Client: The target is a DUF3293 domain-containing protein from Motilimonas, and the binder is a 72-residue minibinder.

Target sequence: MSKLQHSLWLAYQQTYFQWCQSKLHAPRFVIVTAYNPKGIVQPRYANRLAHQRLLRYLRIHRKMFSCLSGMSADGSYTELSVAVACSVREGKYIGWQFKQNAIYWIKDDQLFLESVLMGSGLAHLGLFSARCLAN

Starting binder sequence: NPSISEPELVLNLLRIAEEVLEEGPKNAEEAKERLREKFAEYAKKFNVDVDEFLEELDEQLEEYFEKISELQ

How does the starting design sit on the target?

Consultant: It lies against the target with two of its helices, 1 and 3. Every structure and every outcome we discuss is a model's prediction, and no experiment has tested any of them.

Along helix 1, the binder's Pro7, Val10, Leu11, Ala17 and Leu21 cover a largely apolar strip that includes the target's Leu10, Ala11, Val41 and Tyr77. Around that strip the contacts are polar. The binder's Glu6 and Glu52 form salt bridges with the target's Lys3, and the side chain of Glu22 hydrogen-bonds to the backbone of the target's Arg44. In helix 3, Phe53 packs on the target's Lys3, Leu4 and Ser7, Glu56 hydrogen-bonds to Ser2 and to the backbone of Leu4, and Gln60 reaches the backbone of Gly39 and Val41. One oddity is the binder's Glu8, which sits near the target's Asp74, a like charge.

Client: Take helix 3 first. What does p.Leu57Val do to the starting design?

Consultant: It is a far poorer predicted binder, so the starting design stays in place. Leu57 makes only slight contact with the target's Leu4 and Val41, and with Val57 the model no longer places the binder reliably. Valine is shorter and may reach less well, but such a small contact hardly explains so large a drop.

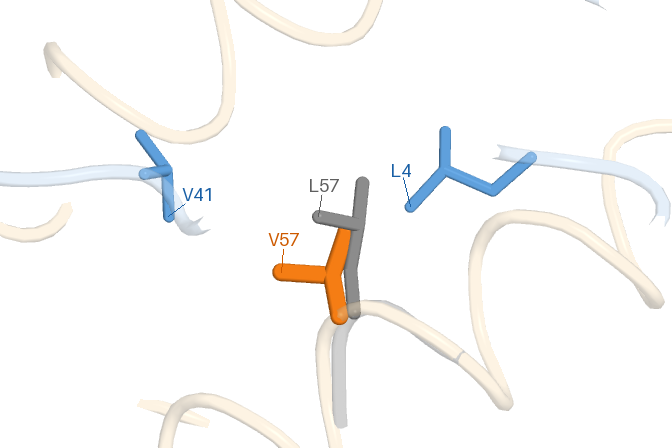
Close-up of p.Leu57Val laid onto the earlier design's pose, with the old side chain in gray, the new one in orange, and the target's Leu4 and Val41 in blue. Throughout, dashed lines are the polar contacts of just the one model drawn; the text follows the consensus of the predictions, so the two can differ.

Client: And p.Glu18Gln, in helix 1?

Consultant: Predicted binding is improved, and Gln18 is carried forward. Glu18 packs on the target's Pro43 and Arg44, whereas Gln18 keeps only Pro43. Elsewhere, the binder's Val10 now also packs on Leu4 and Glu22 on Pro43, while Asn12 gives up its hydrogen bond to Ser76. These mixed changes don't clearly account for the gain.

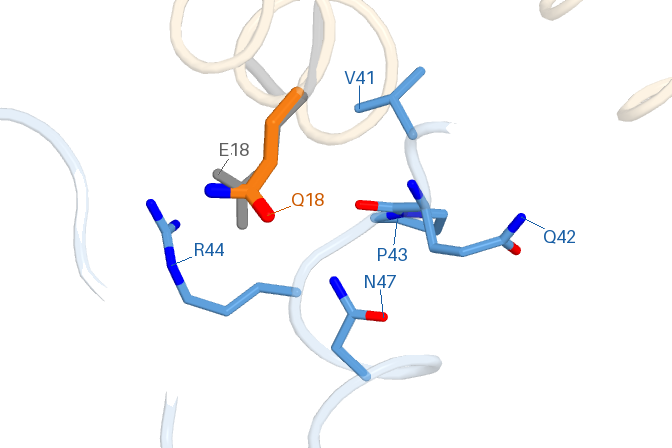
Close-up of p.Glu18Gln with the target's Val41, Gln42, Pro43, Arg44 and Asn47.

Client: With Gln18 in place, what about p.Pro7Ala near the start of helix 1?

Consultant: This variant is predicted to bind much more weakly, and Pro7 stays. In the best design so far, Pro7 packs on the target's Leu10 and Ala11. With Ala7 the predicted placement becomes unreliable. The likely reason is size: alanine offers less apolar surface to cover those two residues.

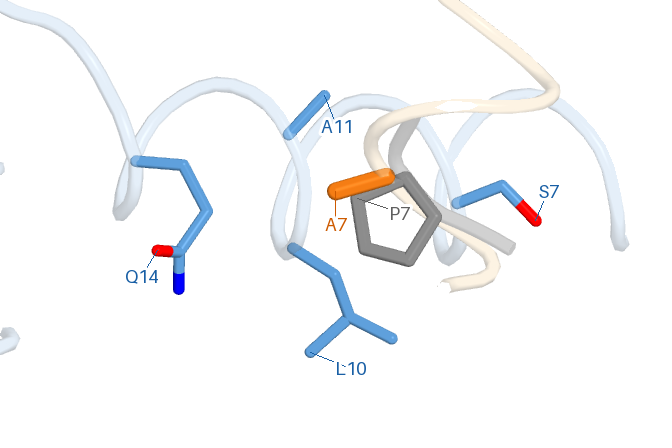
Close-up of p.Pro7Ala with the target's Ser7, Leu10, Ala11 and Gln14.

Client: One turn further along the helix, how does p.Val10Glu fare?

Consultant: The swap is computed to be strongly unfavorable and is dropped. Val10 packs on the target's Leu4, Ser7 and Leu8. Glu10 instead forms a salt bridge with the target's Arg48, in a different binding pose. A charged side chain probably suits the neighborhood of two leucines poorly, and the new salt bridge doesn't make up for the change.

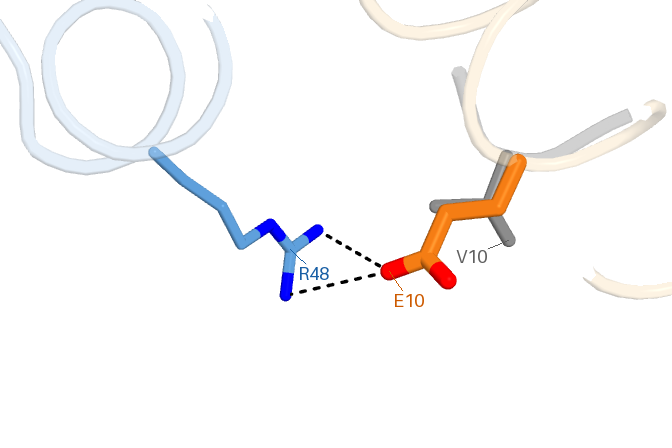
Close-up of p.Val10Glu, with the old binder laid onto the new pose, and the target's Arg48.

Client: Back in helix 3, what happens with p.Gln60Trp?

Consultant: It makes a far poorer predicted binder, so Gln60 remains. The Gln60 side chain hydrogen-bonds to the backbone of the target's Gly39 and Val41 and packs on Ile40. The model finds no dependable pose for Trp60. Tryptophan is much bulkier and less able to hydrogen-bond, which plausibly costs the design its hold on this loop.

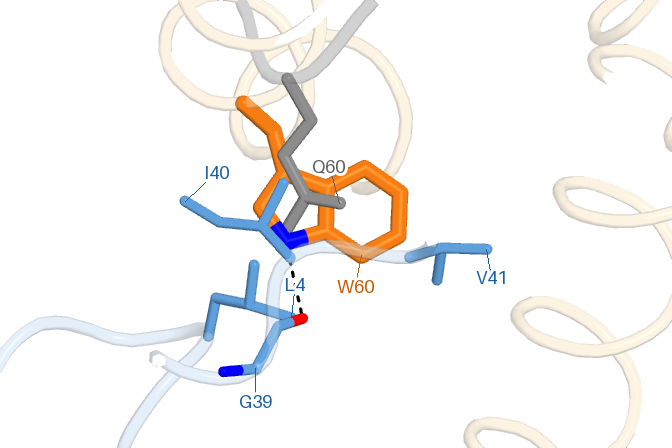
Close-up of p.Gln60Trp with the target's Leu4, Gly39, Ile40 and Val41.

Client: What about three swaps together, p.Leu11Arg + p.Arg15Ala + p.Glu56Gly?

Consultant: Predicted binding is greatly reduced, and none of the three is kept. Before the change, Leu11 packs on the target's Ala11, Ser72 and Tyr77, Arg15 only grazes Ser76 and Tyr77, and Glu56 hydrogen-bonds to Ser2 and to the backbone of Leu4. The variant has no trustworthy pose. Losing apolar packing at 11 and a polar side chain at 56 could both hurt, but the combination can't say which swap does the damage.

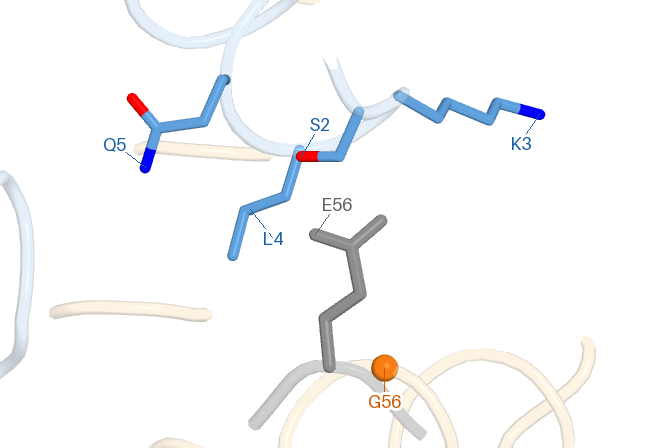
Close-up of p.Glu56Gly, laid onto the earlier design's pose, with the target's Ser2, Lys3, Leu4 and Gln5.

Client: And p.Glu22Ala, in helix 1?

Consultant: The variant is a far poorer predicted binder, and Glu22 stays. Its side chain packs on the target's Pro43 and Arg44 and hydrogen-bonds to the backbone of Arg44. Alanine has no side-chain group that can make that bond, a probable reason the predicted placement falls apart.

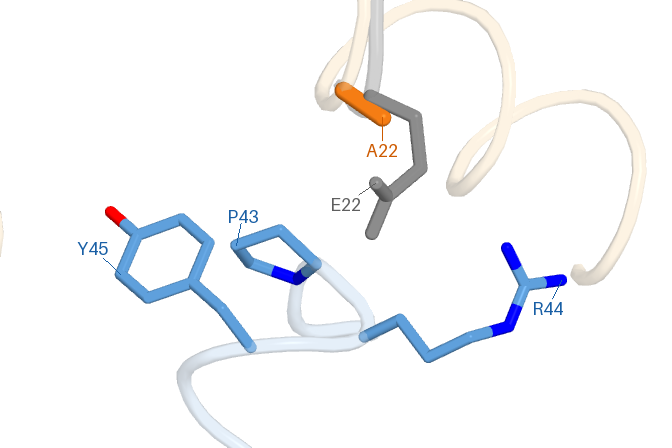
Close-up of p.Glu22Ala, laid onto the earlier design's pose, with the target's Pro43, Arg44 and Tyr45.

Client: Does a large side chain there change the picture, as in p.Glu22Phe?

Consultant: No, this too is predicted to impair binding severely, and it isn't adopted. Phe22 has plenty of bulk to pack with, yet the pose is again unreliable. Like alanine, phenylalanine can't replace the side-chain hydrogen bond to Arg44's backbone, so polarity seems to matter more here than size.

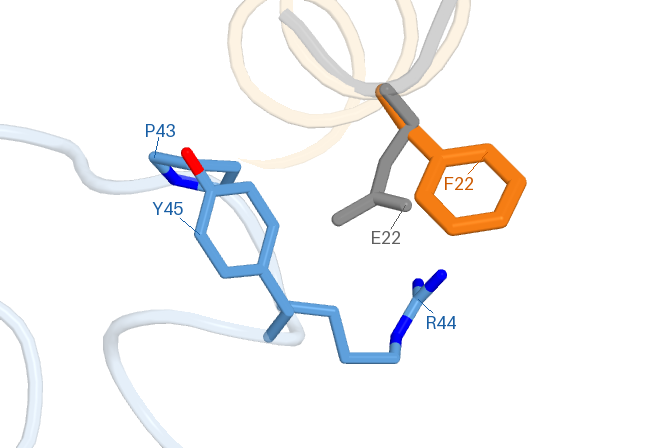
Close-up of p.Glu22Phe, laid onto the earlier design's pose, with the target's Pro43, Arg44 and Tyr45.

Client: What does p.Leu14Met do, in the middle of helix 1?

Consultant: It is a far better predicted binder, and Met14 joins Gln18 in the best design so far. Leu14 has only slight contact with the target's Leu8 and Val41, while Met14 packs on both. Methionine's longer, flexible apolar side chain probably reaches them better. Two contacts also appear elsewhere: Gln18 hydrogen-bonds to the backbone of Gln42, and Leu57 packs on Leu4. Val10 loses its packing on Leu4.

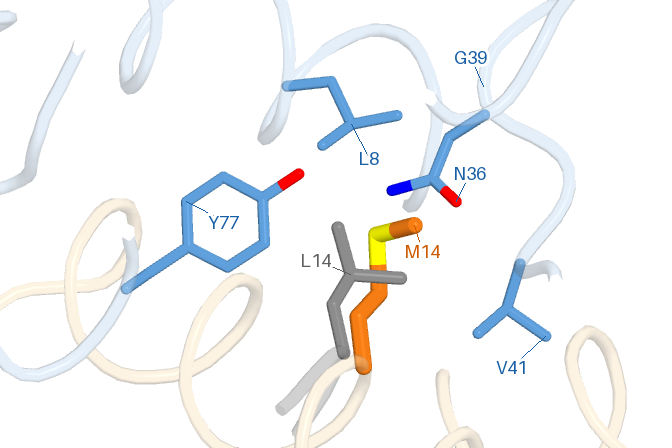
Close-up of p.Leu14Met with the target's Leu8, Asn36, Gly39, Val41 and Tyr77.

Client: On that background, how does p.Glu22Asp + p.Lys38Arg + p.Gln60Asn do?

Consultant: Predicted binding is about unchanged, so the three swaps aren't carried forward. Asp22 keeps the hydrogen bond to Arg44's backbone and adds a salt bridge with Arg44. Asn60 still packs on the target's Ile40 but loses the hydrogen bonds to the loop backbone, perhaps because it is shorter. Residue 38, in helix 2, has no steady target contact either way. Gains and losses may offset each other, though the combination can't separate them.

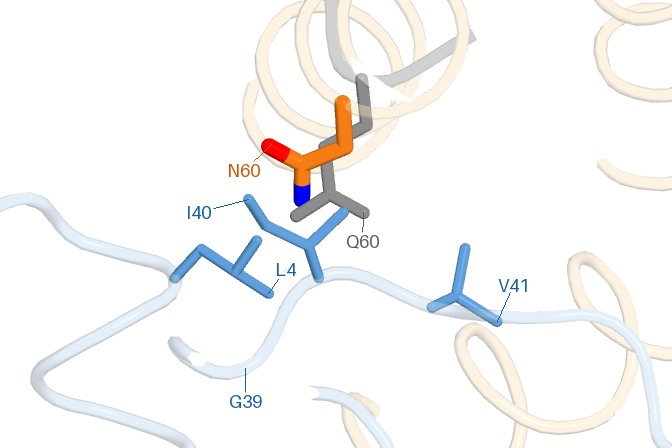
Close-up of p.Gln60Asn with the target's Leu4, Gly39, Ile40 and Val41.

Client: What about p.Glu8Gln, the residue near the target's Asp74?

Consultant: Alone, it leaves predicted binding essentially level, and Glu8 stays for now. Glu8 has no steady contact in the best design so far, whereas Gln8 hydrogen-bonds to the target's Ser76. The swap also removes a negative charge near Asp74, but neither change brings a visible benefit.

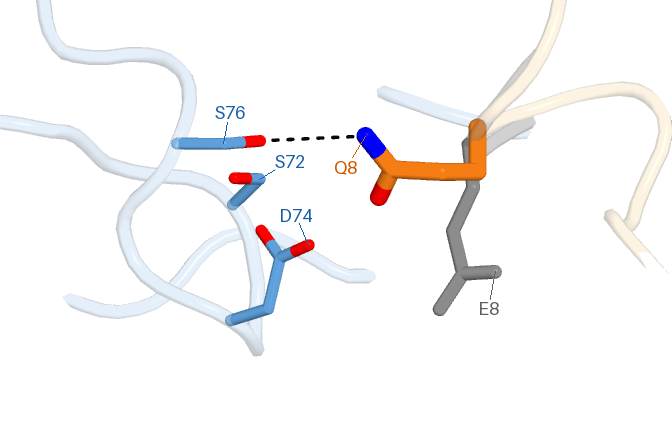
Close-up of p.Glu8Gln with the target's Ser72, Asp74 and Ser76.

Client: In helix 3, does p.Glu52Leu matter?

Consultant: Barely: the variant is predicted to bind about as well, and Glu52 is retained. Glu52 both packs on the target's Lys3 and forms a salt bridge with it, while Leu52 keeps only the packing. Glu6 also loses its contacts with Ser7, and Val10 regains Leu4. The salt bridge at 52 therefore looks dispensable in the model, possibly because Glu6 also pairs with Lys3.

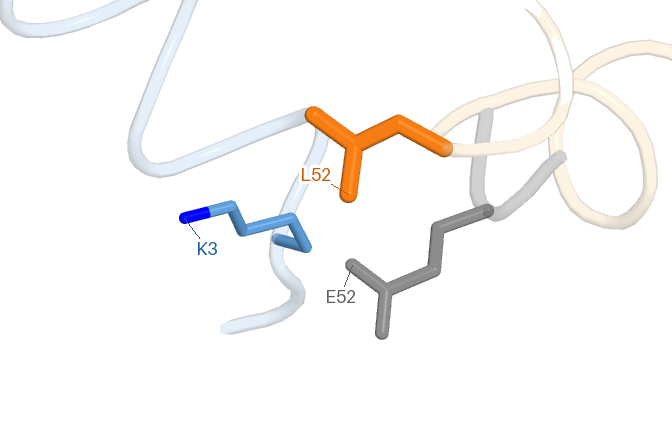
Close-up of p.Glu52Leu with the target's Lys3.

Client: And p.Ala17Lys in helix 1?

Consultant: That one is computed to be highly unfavorable, and Ala17 stays. Ala17 packs on the target's Val41, and Lys17 leaves the binder without a reliable pose. A long, charged side chain is probably a poor match for a spot where a small apolar one lies against valine.

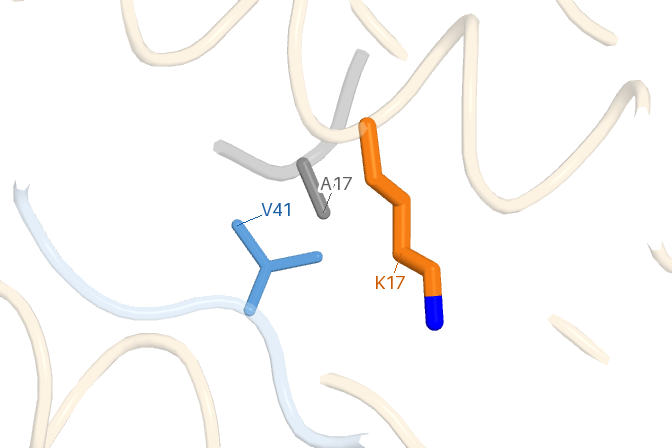
Close-up of p.Ala17Lys with the target's Val41.

Client: How about p.Glu62Asp, in helix 3?

Consultant: Predicted binding holds roughly steady, and the swap isn't adopted. Neither Glu62 nor Asp62 has a steady target contact, and the charge is the same. The binder's Tyr64 does lose its hydrogen bond to the target's Tyr45, with little apparent effect on the prediction.

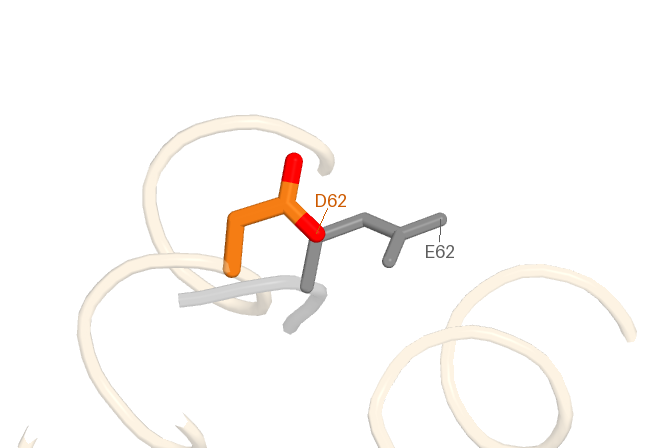
Close-up of p.Glu62Asp, with no target residue close enough to be drawn.

Client: Now a helix 1 combination, p.Glu8Gln + p.Arg15Leu + p.Glu22Asp?

Consultant: This variant is a better predicted binder, and all three swaps are carried forward alongside Met14 and Gln18. Gln8 hydrogen-bonds to the target's Ser76. Leu15 packs on Tyr77, where Arg15 only grazes Ser76. Asp22 keeps the hydrogen bond to Arg44's backbone and adds a salt bridge with Arg44. Glu6 loses its contacts with Ser7. Gln8 alone makes little difference, so Leu15's apolar packing may contribute, but it isn't tested alone and the credit belongs to the set.

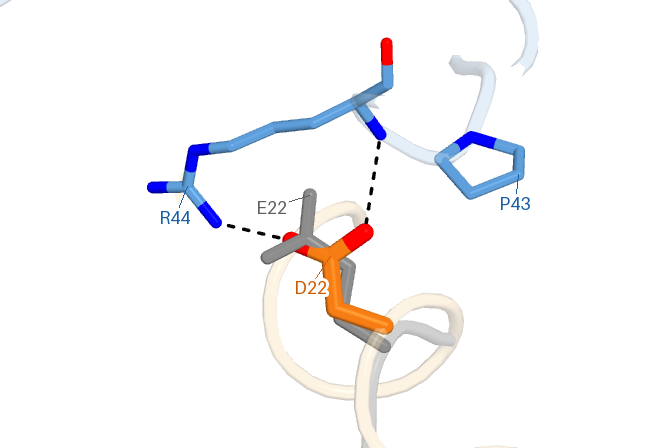
Close-up of p.Glu22Asp with the target's Pro43 and Arg44.

Client: With those in place, what does p.Glu19Asp do?

Consultant: It has almost no effect on predicted binding, so Glu19 stays. Asp19 gains a salt bridge with the target's Arg44, Glu6 recovers its contacts with Ser7, and Gln18 packs on Val41, but Met14 no longer does. Arg44 is already paired with Asp22, so a second acid may add little.

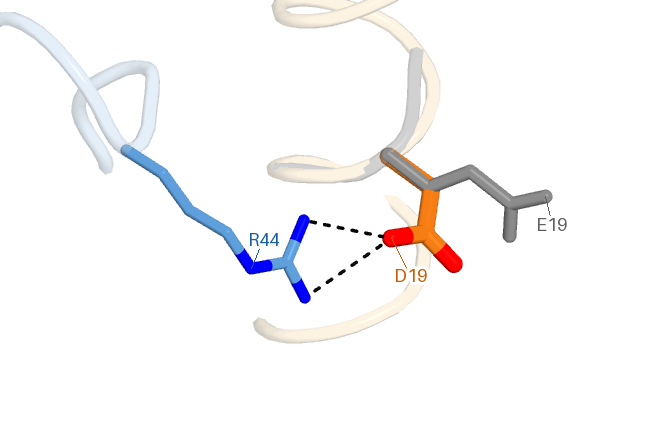
Close-up of p.Glu19Asp with the target's Arg44.

Client: And p.Asn12Asp, also in helix 1?

Consultant: It is neither clearly better nor clearly worse as a predicted binder, and Asn12 is kept. Both side chains only skim the target's Ser76. Glu6 regains its contacts with Ser7, but that doesn't shift the prediction noticeably.

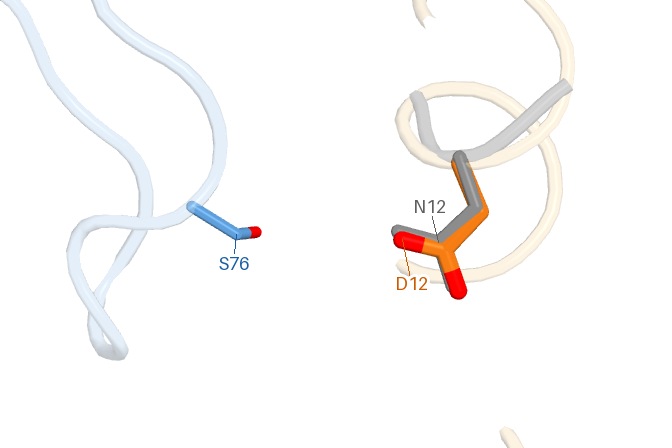
Close-up of p.Asn12Asp with the target's Ser76.

Client: Which design comes out on top overall?

Consultant: The one carrying p.Glu8Gln + p.Leu14Met + p.Arg15Leu + p.Glu18Gln + p.Glu22Asp. It is a far better predicted binder than the starting design, and the model is confident of its interface.

Final binder sequence: NPSISEPQLVLNLMLIAQEVLDEGPKNAEEAKERLREKFAEYAKKFNVDVDEFLEELDEQLEEYFEKISELQ

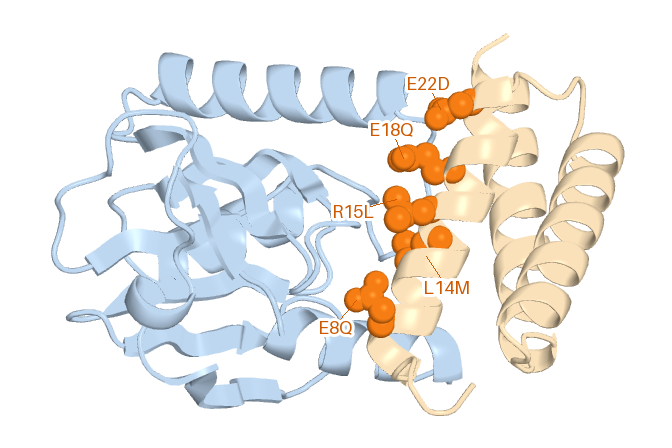
The whole final complex, with the target in pale blue, the binder in pale orange, and the side chains that differ from the start as orange spheres.

Client: So what does this target want from a binder?

Consultant: The predictions favor an apolar face on helix 1 with polar groups at its edge. Pro7 suits the target's Leu10 and Ala11, and Val10 suits Ser7 and Leu8. Met14 reaches Leu8 and Val41, and a small residue at 17 fits against Val41. Leu11 and Leu15 lie on Tyr77, though neither position is tested alone.

Position 22 needs an acid that can hydrogen-bond to Arg44's backbone: glutamate serves, and aspartate is tolerated or better in combinations. At 18, glutamine is favored over glutamate. In helix 3, Leu57 should stay, and Gln60 suits the loop at Gly39 to Val41. Asparagine at 60 is tolerated in one combination. Glu56 makes good polar contacts, but its own importance isn't isolated.

What to avoid is charge at 10 or 17, trimming at 7 or 57, alanine or phenylalanine at 22, and tryptophan at 60. The single swaps tried at 8, 12, 19, 52 and 62 change little, even when they add or remove a polar contact. An extra hydrogen bond or salt bridge at the edge is therefore no guarantee of a better predicted binder.